A leucine sits on one of the target's helices with a glutamate about a turn away on either side, a greasy spot between negative charges. The target is an integrase DNA-binding domain-containing protein from Alphaproteobacteria, possibly just one domain of it, and the binder is a nanobody. Every structure and binding outcome here comes from computational prediction, and none is a measurement.

Target sequence: MSLTTLKVRHAKPGRHADAHGLYLHVRESGARSWVLRIQHRGSRRDFGLGPVHEVSLAETRALAAELRKQVRTGLEPQRERPGRRRSAPTFESVARDC

Starting nanobody: QVQLVESGGGLVQPRGSLRLSCAASGFTSSILGISWYRQAPGKEREMVSTIIIKLDLINYSDSVKGRFTISRDNAKNTVYLHMNSLKPEDTAVYYCNARTLRSSPWGQGTQVTVSS

Predicted complex (target, then binder):
């Protein structure tokens, strides 16, 4: 059963499925984050899509759909800055640091 | 309510280089990703490169891998396509396209012509 904004806010620790490999991960600490699980070419890949307080349910569904499309068409997404912490997920958030 | 404007196209010799710009305005914080497409006369529009901004993930089509690089300047709300080692078959109108929650607006396009 797909998620709702109420479930996202109130779900207990564990993994709560939305659709098509997207799920909400609620840690024992209460931290809530999005994960997309894709099986492709005989392997399973998990993509962290960010914490709930930075990425809404609607946004994460759009990101998951785009990422699934890229993987299914044979594209191999890679991080622009591998191994670094994410600091600026949008255009406007970086502009203030300059 | 996102607007995109491409620039930087022009006439270039084979093996030359160009940098295209896709400047975004309006509700730019709503942009999840930016893609470059191209369309040559008599052909269908095809994907060239994509950046998923929220995830810092980049892709290229096989026809441009190793020659084109996508990058961004968040302070200017702009995505760039750095095109190197240009070939006559790269001649096309280049478009940028944004992915938002509600829409996928397109820019007007910029012509790139690689002389034979």
């Amino acid at each position: 059963m797909s998620l709702t904004t109420l479930k996202v806010r109130h779900a207990k620790p564990g993994r709560h499925a939305d659709a098509h490999g997207l799920y909400l991960h609620v840690r024992e600490s209460g931290a809530r984050s999005w994960v997309l699980r894709i099986q492709h070419r005989g392997s399973r890949r998990d993509f962290g899509l960010g914490p709930v307080h930075e990425v809404s349910l609607a946004e994460t569904r759009a990101l998951a759909a785009e990422l699934r499309k890229q993987v299914r068409t044979g594209l191999e997404p890679q991080r622009e800055r591998p191994g670094r912490r994410r600091s600026a997920p949008t255009f406007e958030s970086v502009a203030r640091d300059c | 309510q996102v607007q995109l404007v491409e620039s930087g196209g022009g006439l270039v010799q084979p093996r030359g280089s160009l940098r295209l710009s896709c400047a975004a305005s309006g509700f730019t914080s709503s942009i999840l990703g930016i893609s470059w497409y191209r369309q040559a006369p008599g052909k269908e529009r095809e994907m060239v490169s994509t950046i998923i901004i929220k995830l810092d993930l980049i892709n290229y089509s096989d026809s441009v891998k190793g020659r084109f690089t996508i990058s961004r300047d968040n302070a200017k709300n702009t995505v760039y396509l750095h095109m190197n080692s240009l070939k006559p078959e790269d001649t096309a109108v280049y478009y940028c396209n944004a992915r938002t929650l509600r829409s996928s607006p397109w820019g007007q396009g910029t012509q790139v012509t690689v002389s034979s």

Numbering is sequential along each chain, with no antibody scheme, and mutations are always in the binder. That leucine is the target's Leu63, flanked by Glu59 and Glu66. At the start, the binder's CDR2 loop reaches this helix and forms backbone hydrogen bonds with the target loop from Gln78 to Glu80. Each variant is built on, and compared with, the best so far: the working design.

How does Ile52Val rate as a change to binding? This CDR2 isoleucine only grazes the target's Leu63, Glu66 and Gln70. Harmful, most likely, according to the prediction, so the starting design stays. The variant has no reliable pose to inspect, but valine is a carbon shorter and may fall short of the helix.

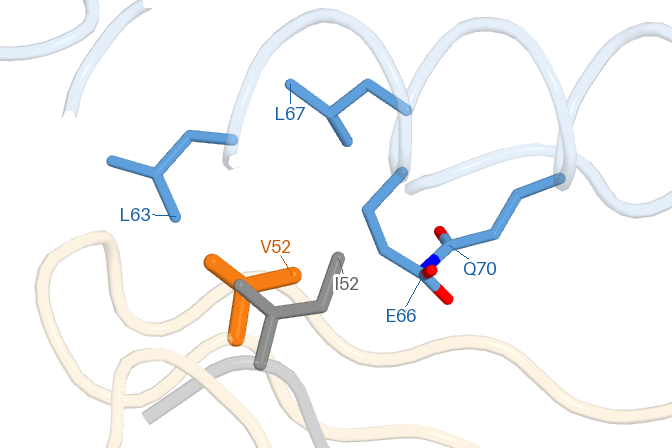
Ile52Val beside target Leu63, Glu66, Leu67 and Gln70, with the old side chain gray, the new one orange and the target's residues blue. Dashes in these pictures mark polar contacts in a single prediction; some don't hold up in repeat predictions, and the text doesn't count them.

What does Thr50Asp do to binding? Thr50, in CDR2, makes faint contact with the target's Glu66 and Gln70. The mutation is predicted to enhance binding and enters the working design. The aspartate hydrogen-bonds to Gln70, which may explain the gain, though other contacts move too. Binder Leu32 and Arg99 meet target Glu59 and Glu66 respectively, while binder Leu55 loses a backbone bond to target Arg79.

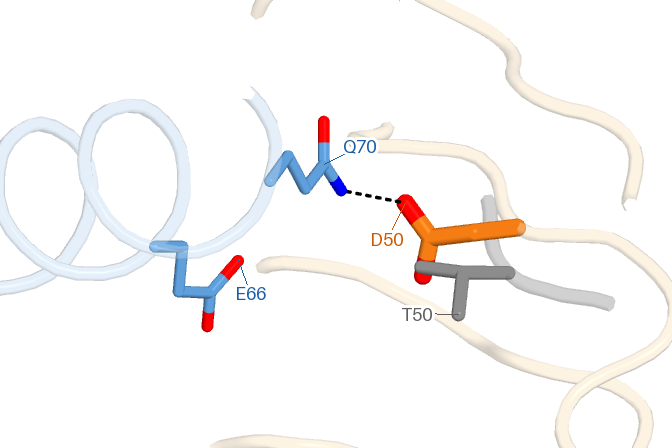
Thr50Asp with target Glu66 and Gln70.

Does Leu101Lys improve recognition of the target? Leu101, in CDR3, rests against the target's Ala58 and Glu59. No, predicted recognition worsens sharply, and leucine stays. No dependable pose emerges. A lysine near a glutamate looks attractive, but the leucine may be covering a nonpolar patch where a charge is costly.

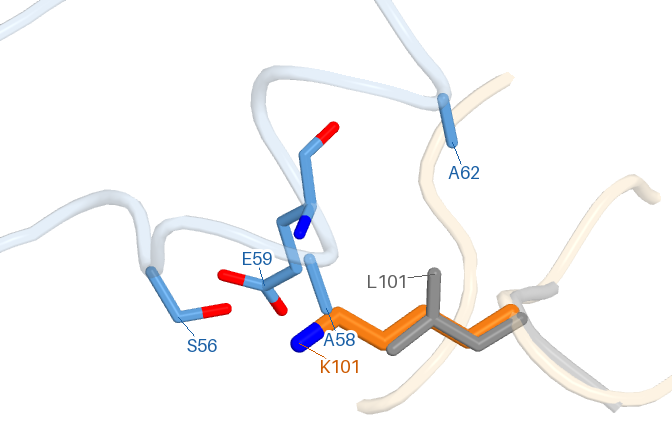
Leu101Lys laid onto the earlier pose, near target Ala58, Glu59 and Ala62.

Is Ile58Tyr worth pursuing? Ile58, in CDR2, pairs its backbone with target Gln78 and leans on Glu80. Not for binding, which is predicted to be about the same, so it is set aside. Tyrosine keeps the backbone bond and lies against target Arg79, while the pose shifts and several contacts with target Phe91 disappear. The backbone pairing probably matters more here than the side chain.

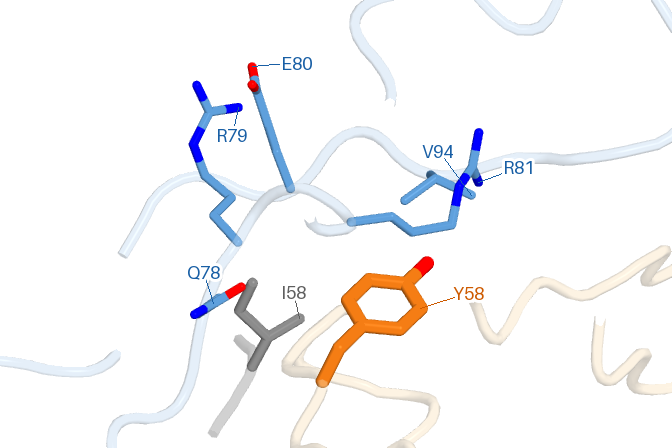
Ile58Tyr along target Gln78, Arg79 and Glu80.

Does Leu55Gln leave affinity intact? This CDR2 leucine touches Leu49 on a target strand. No, predicted affinity actually increases, by a wide margin, and the variant becomes the working design. Glutamine still contacts Leu49 and adds a hydrogen bond to its backbone, and the backbone bond to target Arg79 returns. The likely advantage is a side chain that can both lie against the strand and satisfy a polar group on it.

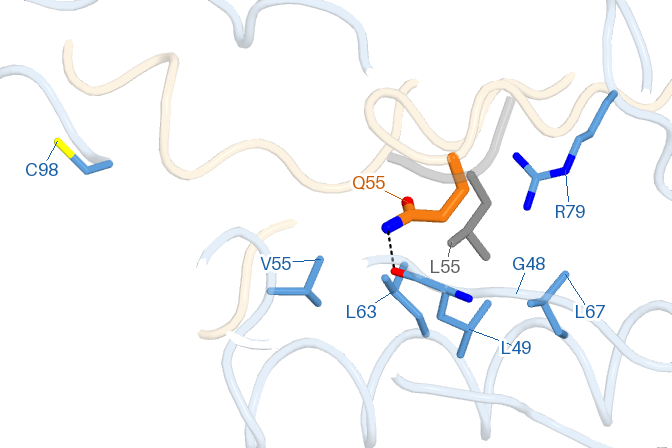
Leu55Gln among target Gly48, Leu49, Leu63 and Arg79.

What impact do Ile34Val and Ile52Leu have on binding strength? Ile34, in CDR1, brushes target Phe91, and Ile52 by now sits against target Leu63 and Leu67. Predicted strength increases, and both are kept. Val34 has no lasting target contact, Leu52 touches the same leucines as before, and binder Leu57 adds contact with target Gln78. Leucine's shape may fit the helix better, but the mutations come together, so neither can claim the credit.

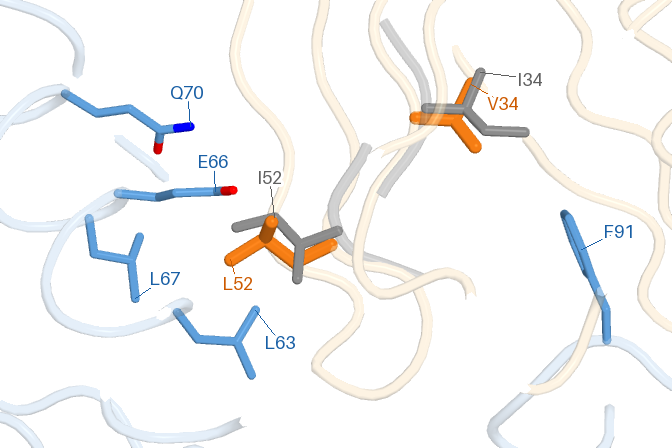
Ile52Leu and Ile34Val with target Leu63, Leu67 and Phe91.

How do Asp56Tyr and Leu57Gln rate? In CDR2, Asp56 pairs backbones with target Glu80, despite their like charges, and Leu57 nestles among target Phe47, Leu67, Gln78 and Arg79. Most likely very harmful, the prediction says, and both are dropped. No trustworthy pose results. Putting an amide in that largely greasy niche is a plausible cause, though the tyrosine could also contribute.

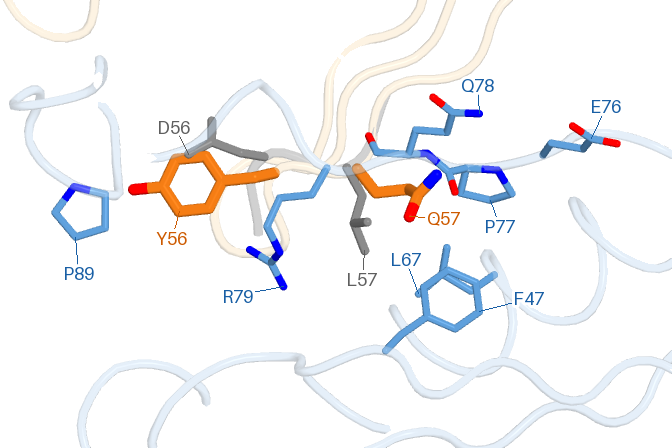
Leu57Gln and Asp56Tyr laid onto the earlier pose, near target Phe47, Leu67, Gln78 and Arg79.

What do Ile53Phe and Lys54Glu do to binding? Also in CDR2, Ile53 touches target Phe91, and Lys54 donates a hydrogen bond to the backbone of target Glu54. They are predicted to impair it severely, and neither is kept. The complex cannot be placed with confidence. Glutamate cannot donate that bond and would bring negative charge toward target Glu54 and Glu59, although the bulkier phenylalanine may share the blame.

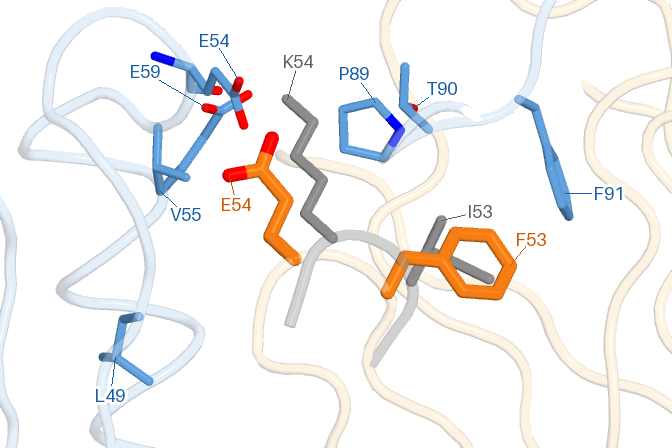
Lys54Glu and Ile53Phe laid onto the earlier pose, near target Glu54, Glu59 and Phe91.

Do Asp50Asn and Asp56Glu improve recognition? Asp50 hydrogen-bonds to target Gln70, and Asp56 has its backbone bond with target Glu80. No, predicted recognition is far worse, so both aspartates stay. Both bonds survive, but the pose shifts, separating binder Leu57 from target Gln78 and binder Arg99 from target Glu66. These modest changes do not readily explain so large a drop.

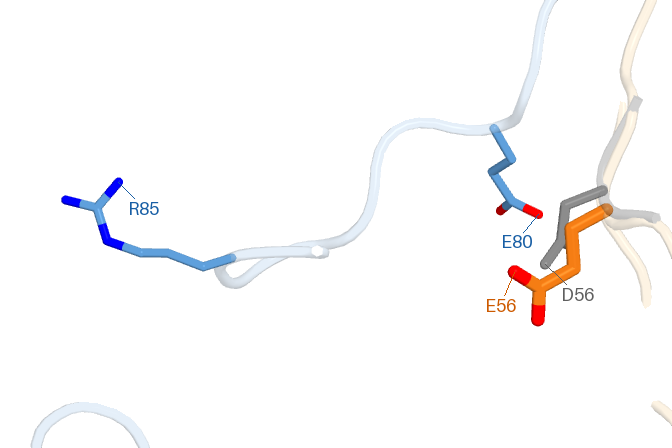
Asp56Glu beside target Glu80 and Arg85.

Is a variant with Leu32Trp and Asp56Trp worth pursuing? Leu32, in CDR1, touches target Glu59, while Asp56 sits by target Glu80. No, it is predicted to bind worse and is left behind. Trp32 spreads across target Glu59, Ala62, Leu63 and Glu66, and Trp56 lies against Glu80 with the backbone bond preserved. However, the pose shifts and binder Asp50 ends up near the like charge of Glu66. The added bulk may be bought at the expense of overall fit.

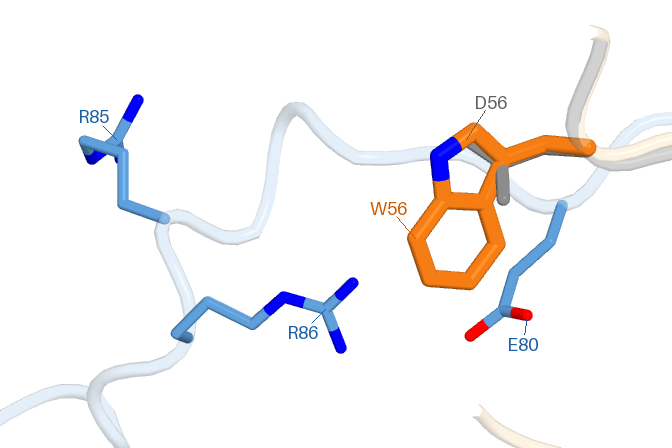
Asp56Trp with target Glu80, Arg85 and Arg86.

Does Asp56Asn leave affinity intact? Asp56 still holds its negative charge close to that of target Glu80. Yes, predicted affinity is essentially intact, and the working design keeps its aspartate. In a shifted pose, asparagine retains the backbone pairing and adds a hydrogen bond to the Glu80 backbone. Since removing the charge brings no clear gain, the apparent repulsion probably costs little.

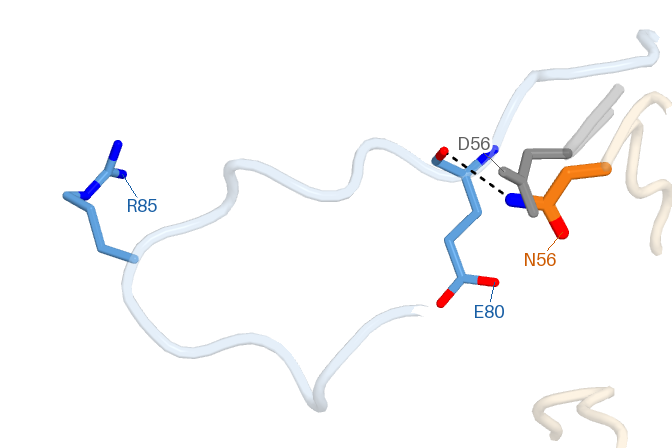
Asp56Asn next to target Glu80 and Arg85.

What is the impact of Ser29Ala and Leu32Phe on binding strength? In CDR1, Ser29 skims target Phe91 and Leu32 contacts target Glu59. Predicted strength decreases, and neither is adopted. Ala29 makes no steady contact, while Phe32 covers the same stretch of helix that tryptophan did, and again the pose moves. A ring at position 32 may push the binder out of place, though neither ring is tested alone.

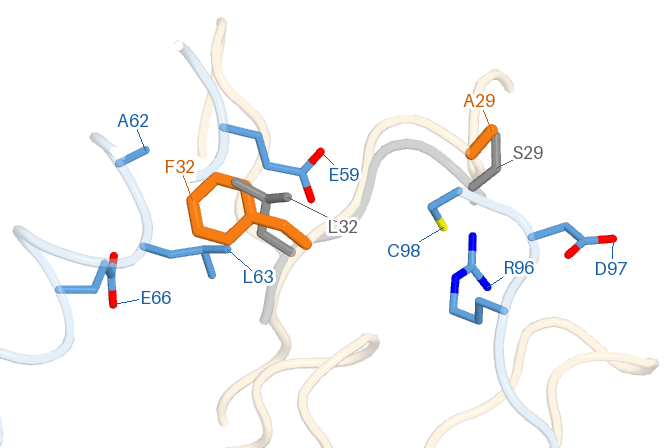
Leu32Phe and Ser29Ala, with target Glu59, Ala62, Leu63 and Glu66.

How does Leu101Arg rate? Leu101 remains against the target's Ala58 and Glu59. Very harmful, most likely, going by the prediction, so leucine stays. As with lysine, there is no credible pose. Both results suggest that this spot prefers a nonpolar side chain to a long, positive one, even with a glutamate next door.

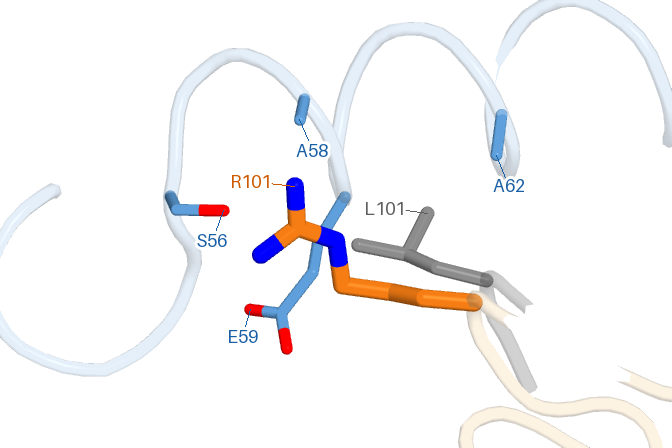
Leu101Arg laid onto the earlier pose, near target Ala58, Glu59 and Ala62.

What do Ser29Thr and Ile58Val do to binding? Ser29 scarcely reaches target Phe91, and Ile58 has its backbone bond to target Gln78 and its contact with Glu80. They leave predicted binding about unchanged and are not carried forward. Thr29 grazes target Phe91 and Ser93, and binder Ser30 gains a hydrogen bond to target Glu59. Val58 lets go of Glu80 but keeps the backbone bond, again suggesting some freedom in this side chain.

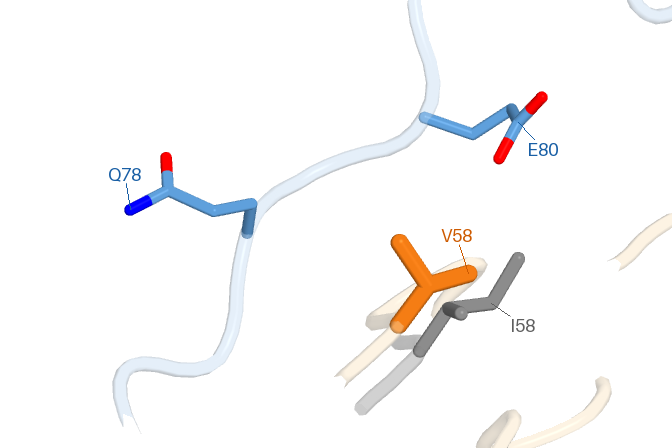
Ile58Val beside target Gln78 and Glu80.

Do Gly33Trp and Asp50Thr improve recognition? Gly33, in CDR1, has no persistent target contact, and Asp50 hydrogen-bonds to target Gln70. Yes, predicted recognition improves, and both join the working design. Trp33 lies across target Ala62, Leu63 and Glu66, while the restored Thr50 only brushes Glu66 and Gln70. The pose shifts, and binder Asn59 loses touch with target Glu76 and Pro77. Because aspartate beats threonine in the earlier background, the tryptophan is the likelier source of the gain, perhaps filling space that glycine leaves empty, but it is not tested alone.

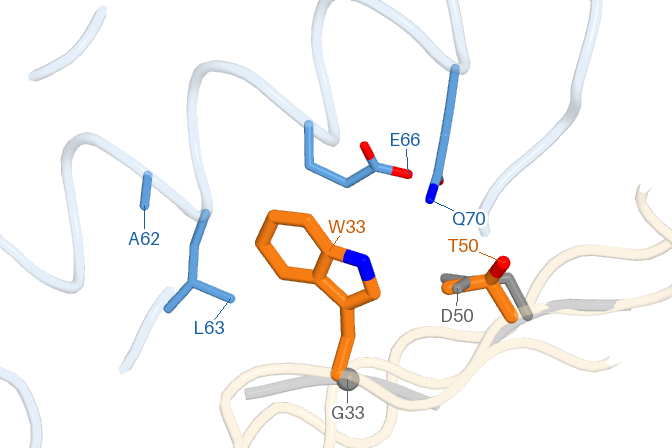
Gly33Trp and Asp50Thr against target Ala62, Leu63, Glu66 and Gln70.

Is the variant with Gln55Leu and Ile58Thr worth pursuing? Gln55 bonds to the backbone of target Leu49 and touches Leu49 and Leu63, while Ile58 lies along target Gln78 and Glu80. No, it is predicted to bind worse, and the working design stands. Leu55 keeps the nonpolar contacts and makes a backbone bond to target Arg79, but the bond to Leu49 is gone. Thr58 keeps only its backbone pairing, and binder Leu52 leaves Leu63. The result fits the earlier preference for glutamine, though threonine may contribute.

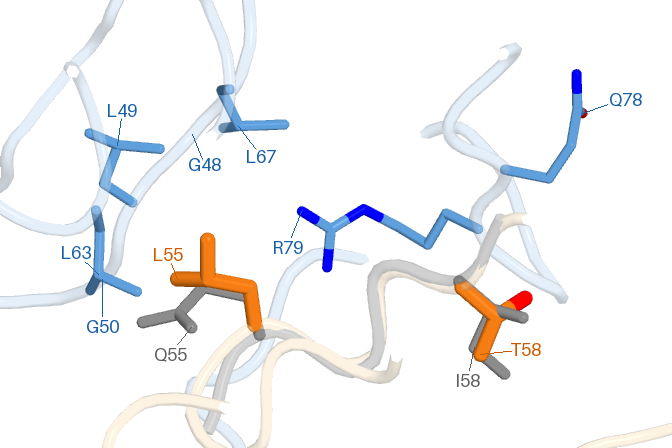
Gln55Leu and Ile58Thr, with the old binder laid onto the new pose, near target Leu49, Leu63, Gln78 and Arg79.

The best design overall carries Gly33Trp, Ile34Val, Ile52Leu and Leu55Gln, with position 50 back at threonine. It is predicted to bind far better than the start, through a confidently modelled interface.

Final nanobody: QVQLVESGGGLVQPRGSLRLSCAASGFTSSILWVSWYRQAPGKEREMVSTILIKQDLINYSDSVKGRFTISRDNAKNTVYLHMNSLKPEDTAVYYCNARTLRSSPWGQGTQVTVSS

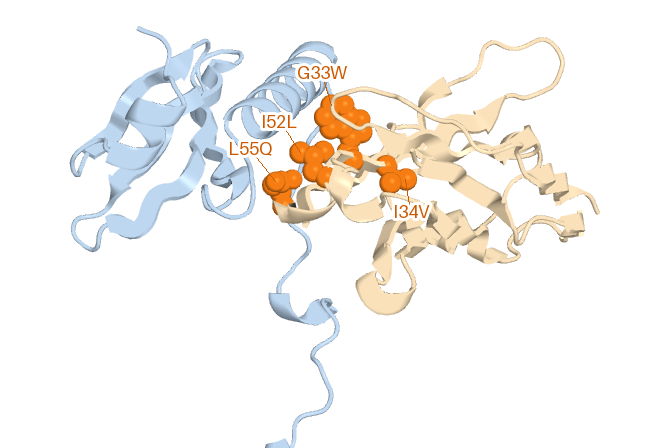
The final complex, with the target pale blue, the binder pale orange and side chains that differ from the start as orange spheres.

So what does this target want? The predictions favor nonpolar cover for its helix, with binder Trp33 over Ala62, Leu63 and Glu66, Leu52 against Leu63 and Leu67, and Leu101 on Ala58 and Glu59. In CDR2 they favor Gln55, the clearest single gain, bonding to the backbone of target Leu49. The best design also keeps Lys54 as a donor to the backbone of target Glu54, and Leu57 in the niche by target Phe47 and Leu67. Binder positions 56 and 58 pair backbones with target Glu80 and Gln78, with aspartate or asparagine suiting 56, and isoleucine, valine or tyrosine tolerated at 58.

The predictions disfavor shortening position 52 to valine and putting a positive charge at 101. On the weaker evidence of paired mutations, they also disfavor rings at 32, an acid at 54, a polar residue at 57 and larger side chains at 56. Around this helix, touching more of the target seems to help only when the rest of the binder still fits.